# Reviewing a nanobody against ribosomal protein uL14

The site on large ribosomal subunit protein uL14 from Methanopyrus kandleri mixes small hydrophobic side chains and exposed backbone with many lysines and arginines. A binder has to cover the nonpolar surface while finding partners for the polar groups it takes out of water.

Target sequence: MKAIKAKSPHAALPVGARLVCADNTGARELQIIAVKGYKGVRRRLPNAGIGDMVVCSVKEGTPDMRKEVVNAVIVRQRKEYRRPDGTRVKFEDNAAVIVTPDGAPRGSEIRGPVAKEAAERWPRIGSIASIIV

Starting nanobody (VHH): QVQLVESGGGLVQAGGSLRLSCAASGFTFDPFIMAWYRQAPGKQRELVAAIAIGGNTYYADFVKGRFTISRGNAKNTVYLQMNSLSVEDTAVYYCATDSANTLFPLFDYWGQGTQVTVSS

Computed backbone of the complex, before any changes:
């Protein structure tokens, strides 16, 4: 029987959470309005973590970006999570990069580190990351 | 006072179509984002489709090309054309809108909902 990988015990970012936009698309702040592929069946709101694709409204940015609904991939989270080797990781902010529906970055640069889990799941994000941690 | 009024729900046979409408009133400006959510009994409310004031759209994966969201000429009206309906689409459908005030939570205003029931 195939074991399901343990979920991050601390997927931390519910619908409504705010994210820093870490790319150079002109967006500065995003708000999650849906989590793509979320399979929760209870009354809880969907939660997202590093490497998940989310649908966001752009809350701050250039005037043309502020009016947009975008796809984004979470590349950093403040809430600590544990890697399979026992290492614990957390970041200083919650951040995402804007992508196409198939995961290609819309920007050309990412500011700050990208969690390796996001870069591994989304190779095209990894290819433009300056630092992967 | 801001109001969202949904209409167009009802009973329809599987494979059929419905068109939902939502009219927003009481705004002093056009809403930036309007969206449809749905909630079946015992399930979480989930995003179905959203449309930005600039016209770009989002659809949940379960829509699979069957639904189309659009805004009316006044930009304070949103429609959801639902085709090829199946029993899994049975839910209360809610209209929601994002205010221009970034200090408030996600989608500050919600309608009362309109029931869509798909019979097999």
């Amino acid at each position: 029987m195939k074991a399901i990988k343990a979920k991050s015990p601390h997927a931390a970012l519910p619908v409504g959470a705010r994210l820093v936009c870490a790319d150079n698309t002109g967006a500065r702040e995003l708000q999650i309005i849906a989590v793509k592929g979320y399979k929760g069946v209870r009354r809880r709101l969907p939660n997202a973590g590093i490497g998940d694709m989310v649908v966001c409204s752009v809350k701050e940015g250039t005037p043309d970006m502020r009016k947009e609904v975008v796809n984004a991939v979470i590349v950093r989270q403040r809430k600590e999570y544990r890697r399979p080797d026992g290492t614990r990781v957390k970041f200083e902010d919650n951040a995402a990069v804007i992508v196409t529906p198939d995961g290609a970055p819309r920007g050309s640069e990412i500011r700050g580190p990208v969690a390796k889990e996001a870069a591994e799941r989304w190779p095209r994000i990894g290819s433009i990351a300056s630092i992967i941690v | 006072q801001v109001q969202l009024v949904e209409s167009g729900g009802g009973l329809v046979q599987a494979g059929g179509s419905l068109r939902l409408s939502c009219a927003a009133s009481g705004f002093t400006f056009d809403p930036f984002i309007m969206a449809w959510y749905r909630q079946a009994p015992g399930k979480q409310r989930e995003l179905v489709a959203a449309i930005a004031i600039g016209g770009n759209t989002y659809y949940a994966d379960f829509v699979k090309g069957r639904f189309t969201i659009s805004r009316g000429n006044a930009k304070n009206t949103v429609y959801l054309q639902m085709n090829s309906l199946s029993v899994e689409d049975t839910a209360v459908y809610y209209c929601a809108t994002d205010s221009a005030n970034t200090l408030f939570p996600l989608f500050d205003y919600w309608g009362q909902g309109t029931q869509v029931t798909v019979s097999s």

All structures and binding outcomes here come from prediction, and none has been measured. Residues are numbered sequentially along each chain, not by an antibody scheme. Each variant is built on the best design so far and compared with it.

## A100E and P105S

With A100E and P105S in CDR3, predicted affinity increases, and both mutations are carried forward. The starting design has no reliable placement on the target, and neither new residue holds a steady contact, so contacts do not explain the gain. An effect on loop shape is possible, from either mutation.

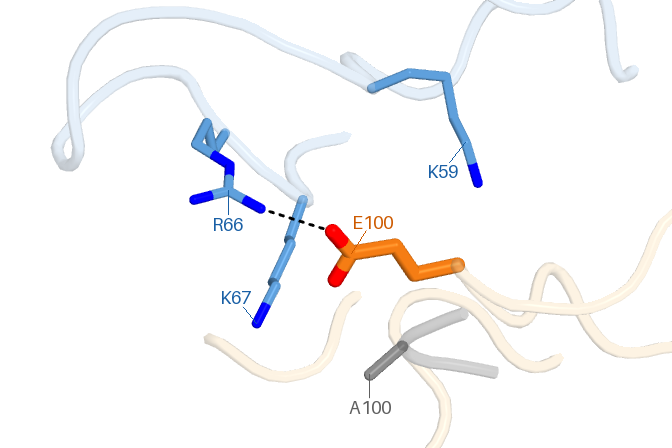
A100E is shown with target Lys59, Arg66 and Lys67, the old side chain in gray, the new one in orange and target residues in blue. Each close-up shows one of several predicted models, with close polar atoms joined by dashes; some don't hold up in repeat predictions, and the text doesn't count them.

## N56I

N56I in CDR2 leaves predicted binding about the same and is not kept. Binder Asn56 hydrogen-bonds to the backbone of target Val69, which an isoleucine side chain cannot do. The variant's placement is too uncertain to show what happens instead.

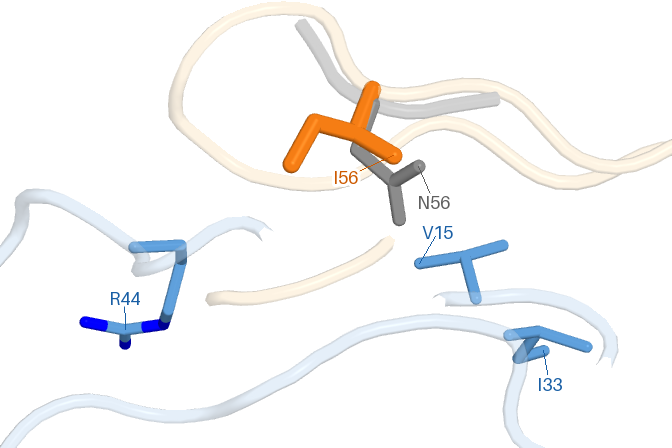
N56I is shown with target Val15, Ile33 and Arg44, the old binder laid onto the new pose.

## F32D and A52K

Combining F32D in CDR1 with A52K in CDR2 puts the variant far ahead in the prediction, and both are kept. Binder Phe32 lies against target Lys67, whereas Asp32 forms a salt bridge with target Lys59. Binder Ala52 rests on target Glu68; the longer Lys52 hydrogen-bonds to target Ser57 and the backbone of Val58 and Arg66, and lies along Lys67 and Val69.

Binder Tyr58 also gains contact with target Val69, while binder Ile33 and Ile53 lose their packing. The new polar interactions plausibly outweigh those losses and the closeness of Lys52 to the like-charged target Lys59, but this variant cannot divide the credit.

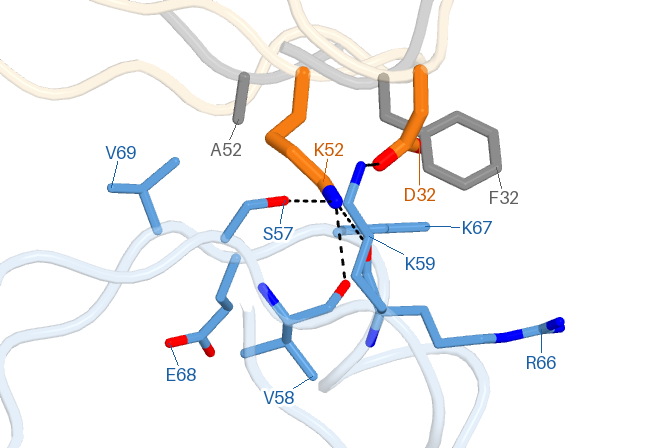
A52K and F32D are shown with target Ser57, Val58, Lys59, Arg66, Lys67, Glu68 and Val69.

## N56E and L106P

The variant carrying N56E in CDR2 and L106P in CDR3 is predicted to bind worse and is dropped. Marginal contacts become firmer at both positions, Glu56 against target Lys67 and Pro106 against target Gly16, and binder Glu100 gains a salt bridge to target Arg18. However, binder Lys52 loses its packing against Lys67. That loss might contribute, though the contacts give no clear cause.

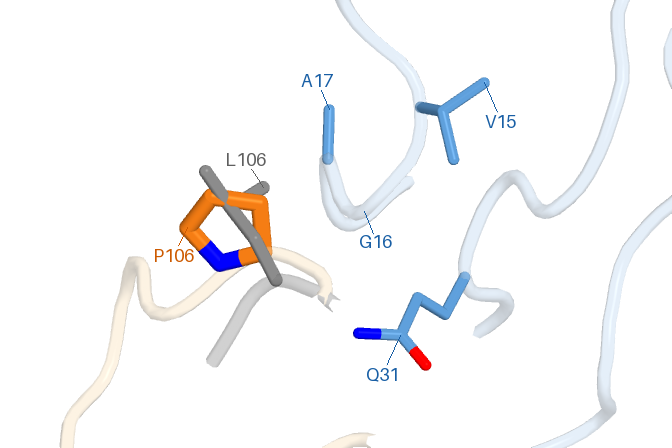
L106P is shown with target Val15, Gly16, Ala17 and Gln31.

## I53Y

Predicted affinity decreases with I53Y in CDR2, so isoleucine stays. Neither side chain has a lasting target contact, and the framework gains contacts with target Ile33 and Arg43, which leaves the decline unexplained.

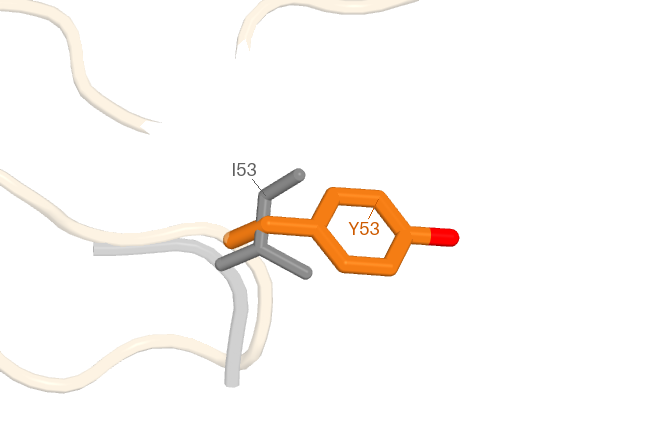
I53Y is shown with no target residue close enough to draw.

## L103P

L103P in CDR3 comes out about level in the prediction and is not adopted. Neither leucine nor proline engages the target steadily, which may be why the swap is tolerated. Added packing by binder Asp32 and Tyr37 brings no evident benefit.

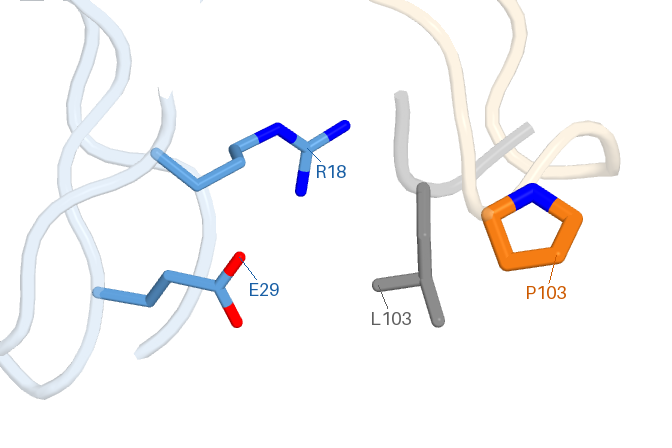
L103P is shown with target Arg18 and Glu29.

## K52V and L103P

When K52V in CDR2 accompanies L103P, predicted affinity decreases sharply, and the pair is discarded. The binder can no longer be placed with confidence. Since L103P alone changes little, K52V is the likely cause: valine has neither the reach nor the amino group for lysine's hydrogen bonds to target Ser57, Val58 and Arg66.

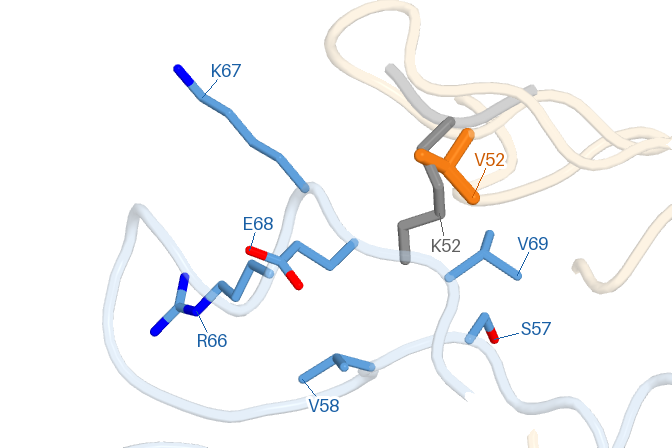
K52V is shown with target Ser57, Val58, Arg66, Lys67, Glu68 and Val69.

## L103E

L103E makes no appreciable difference to predicted binding and is set aside. Like leucine, glutamate finds no steady partner from this CDR3 position. Binder Gln39 and Gln44 gain hydrogen bonds, while binder Lys52 is no longer close to target Lys59 and loses its packing against Lys67. Losing that packing therefore does not always bring a decline.

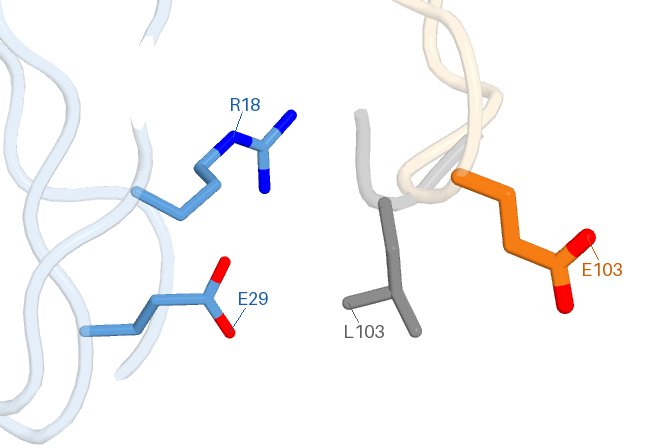
L103E is shown with target Arg18 and Glu29.

## I33L

The CDR1 mutation I33L is predicted to bind better, and this variant becomes the best design so far. Binder Ile33 only grazes target Ile33, Ser57, Lys59 and Val69, whereas Leu33 settles against target Ile33. Moving the branch one carbon farther from the backbone probably improves the hydrophobic fit without adding bulk.

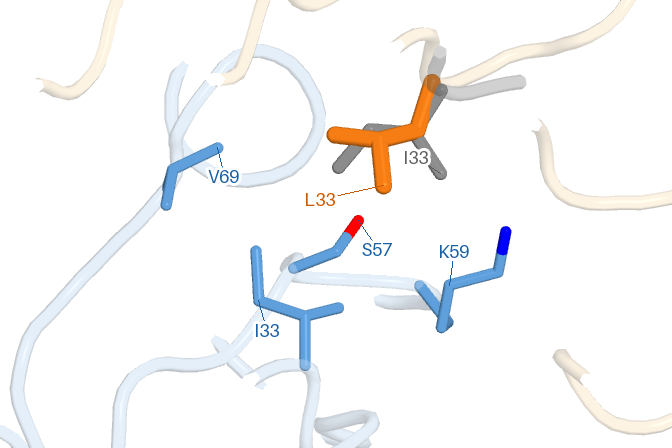
Binder I33L is shown with target Ile33, Ser57, Lys59 and Val69.

## K52E

Reversing the CDR2 charge with K52E leaves the variant far behind in the prediction, and lysine is retained. No dependable pose remains. Lysine can donate hydrogen bonds to target Ser57 and the backbone carbonyls of Val58 and Arg66. Glutamate would face those oxygens with oxygens of its own, a likely mismatch despite the target's many positive charges.

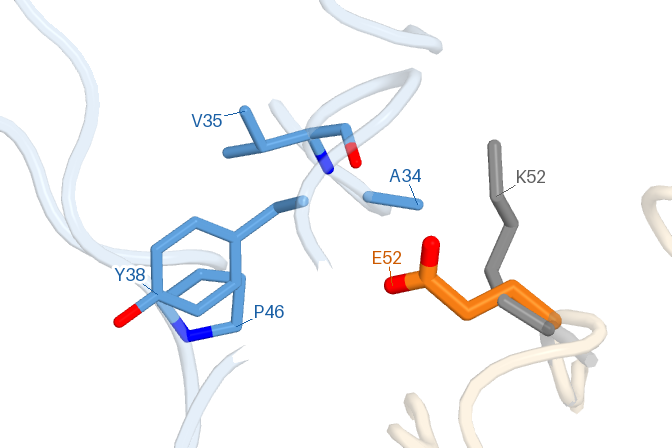
K52E is shown with target Ala34, Val35, Tyr38 and Pro46, the old binder laid onto the new pose.

## L103P and L106P

Two CDR3 prolines, L103P and L106P, leave predicted affinity essentially unchanged, and neither is kept. Position 103 trades a faint contact with target Gln31 for one with Gly16. Pro106 sits against target Val15 and Gly16, where Leu106 has no stable contact. This tolerance hints that N56E drives the earlier decline with L106P, perhaps through repulsion from target Glu68, although the backgrounds differ.

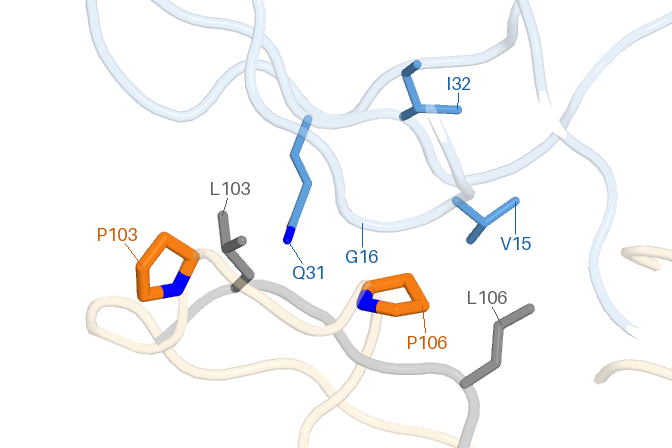
L106P and L103P are shown with target Val15, Gly16, Gln31 and Ile32, the old binder laid onto the new pose.

## N56Q and F107R

Together, N56Q in CDR2 and F107R in CDR3 are predicted to bind about as well as the best design so far, which stands. Gln56 leans on target Lys67 and Glu68, which Asn56 only brushes. Arg107 reaches target Pro14 and Val15, while Phe107 has no steady partner. The cost of ordering these flexible side chains may cancel the added contact.

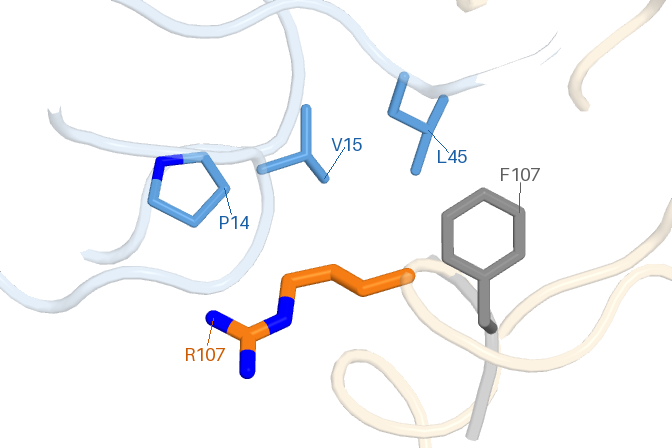
F107R is shown with target Pro14, Val15 and Leu45, the old binder laid onto the new pose.

## K52A

K52A restores the starting CDR2 residue and is predicted to bind far worse, so it is rejected. Alanine loses the hydrogen bonds to target Ser57, Val58 and Arg66 and only skims Lys67 and Val69. The binder shifts, and new framework contacts with target Gly40 and Arg42 do not compensate. Because binder Asp32 remains, this variant isolates the importance of Lys52, which appears to anchor the pose.

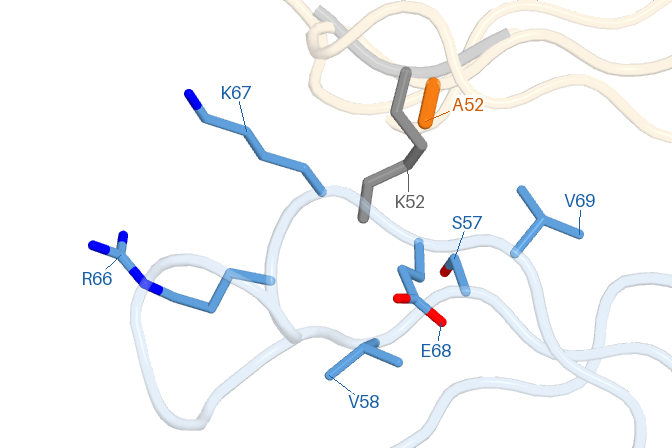
K52A is shown with target Ser57, Val58, Arg66, Lys67, Glu68 and Val69.

## G54D and L106Y

Predicted binding holds roughly steady with G54D in CDR2 and L106Y in CDR3, and neither is carried forward. Both positions go from no consistent contact to packing: Asp54 against target Lys67, and Tyr106 against target Pro14, Gly16 and Ala17. Binder Leu33 loses its contact with target Ile33, which may offset the gains.

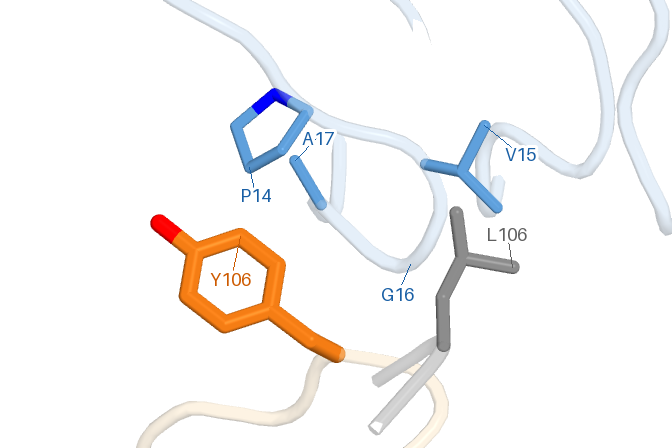
L106Y is shown with target Pro14, Val15, Gly16 and Ala17, the old binder laid onto the new pose.

## T102Y

T102Y in CDR3 comes out slightly behind in the prediction and is not kept. Thr102 lightly contacts target Arg18 and Gln31, while tyrosine finds no lasting partner. The framework gains contacts, but binder Leu33 again parts from target Ile33, a possible reason for the small decline.

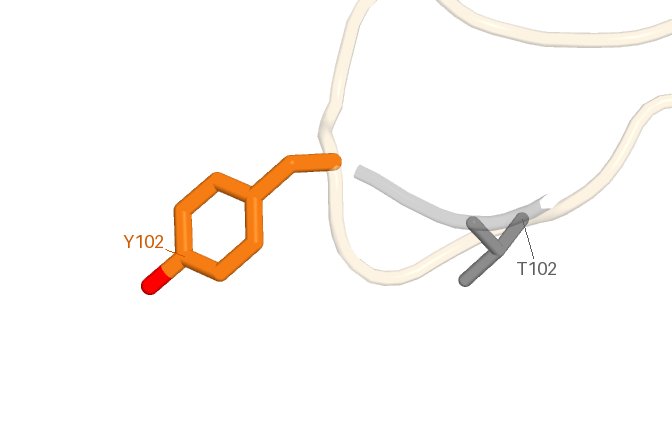
T102Y is shown with no target residue close enough to draw.

## A100E, P105S, F32D, A52K and I33L together

The best design overall carries these five mutations. It is predicted to bind far better than the start, with moderate confidence in the modelled interface.

Final sequence: QVQLVESGGGLVQAGGSLRLSCAASGFTFDPDLMAWYRQAPGKQRELVAAIKIGGNTYYADFVKGRFTISRGNAKNTVYLQMNSLSVEDTAVYYCATDSENTLFSLFDYWGQGTQVTVSS

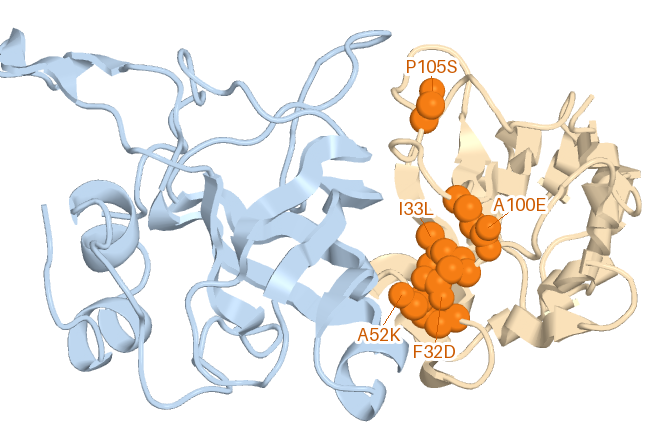
The whole final complex is shown with the target in pale blue, the binder in pale orange and the side chains that differ from the start as orange spheres.

## What this target wants from a binder

The predictions most clearly favor lysine at binder position 52, a long hydrogen-bond donor that reaches target Ser57 and the backbone of Val58 and Arg66. They also favor leucine over isoleucine at position 33, against target Ile33.

Acidic side chains meet the target's lysines in the model: binder Asp32 and Asp98 pair with Lys59, and binder Asp61 with Lys36. Hydrophobic side chains cover the nonpolar surface, with binder Leu47 on target Ile33 and Ala34, Tyr58 on target Val55 and Val69, and Phe104 on target Val15. In the framework, Tyr37 hydrogen-bonds to the backbone of target Ile33, and Gln44 rests against target Tyr38. None of these binder residues is tested alone, nor is either member of the favored Glu100 and Ser105 pair.

The predictions argue against small, nonpolar or acidic replacements for Lys52, the N56E and L106P combination, and tyrosine at binder position 53 or, more mildly, 102. Extra contact from positions 54, 56, 106 and 107 brings no predicted gain in the combinations tried, so preserving the Lys52 hydrogen bonds and the Leu33 fit takes priority over enlarging the interface.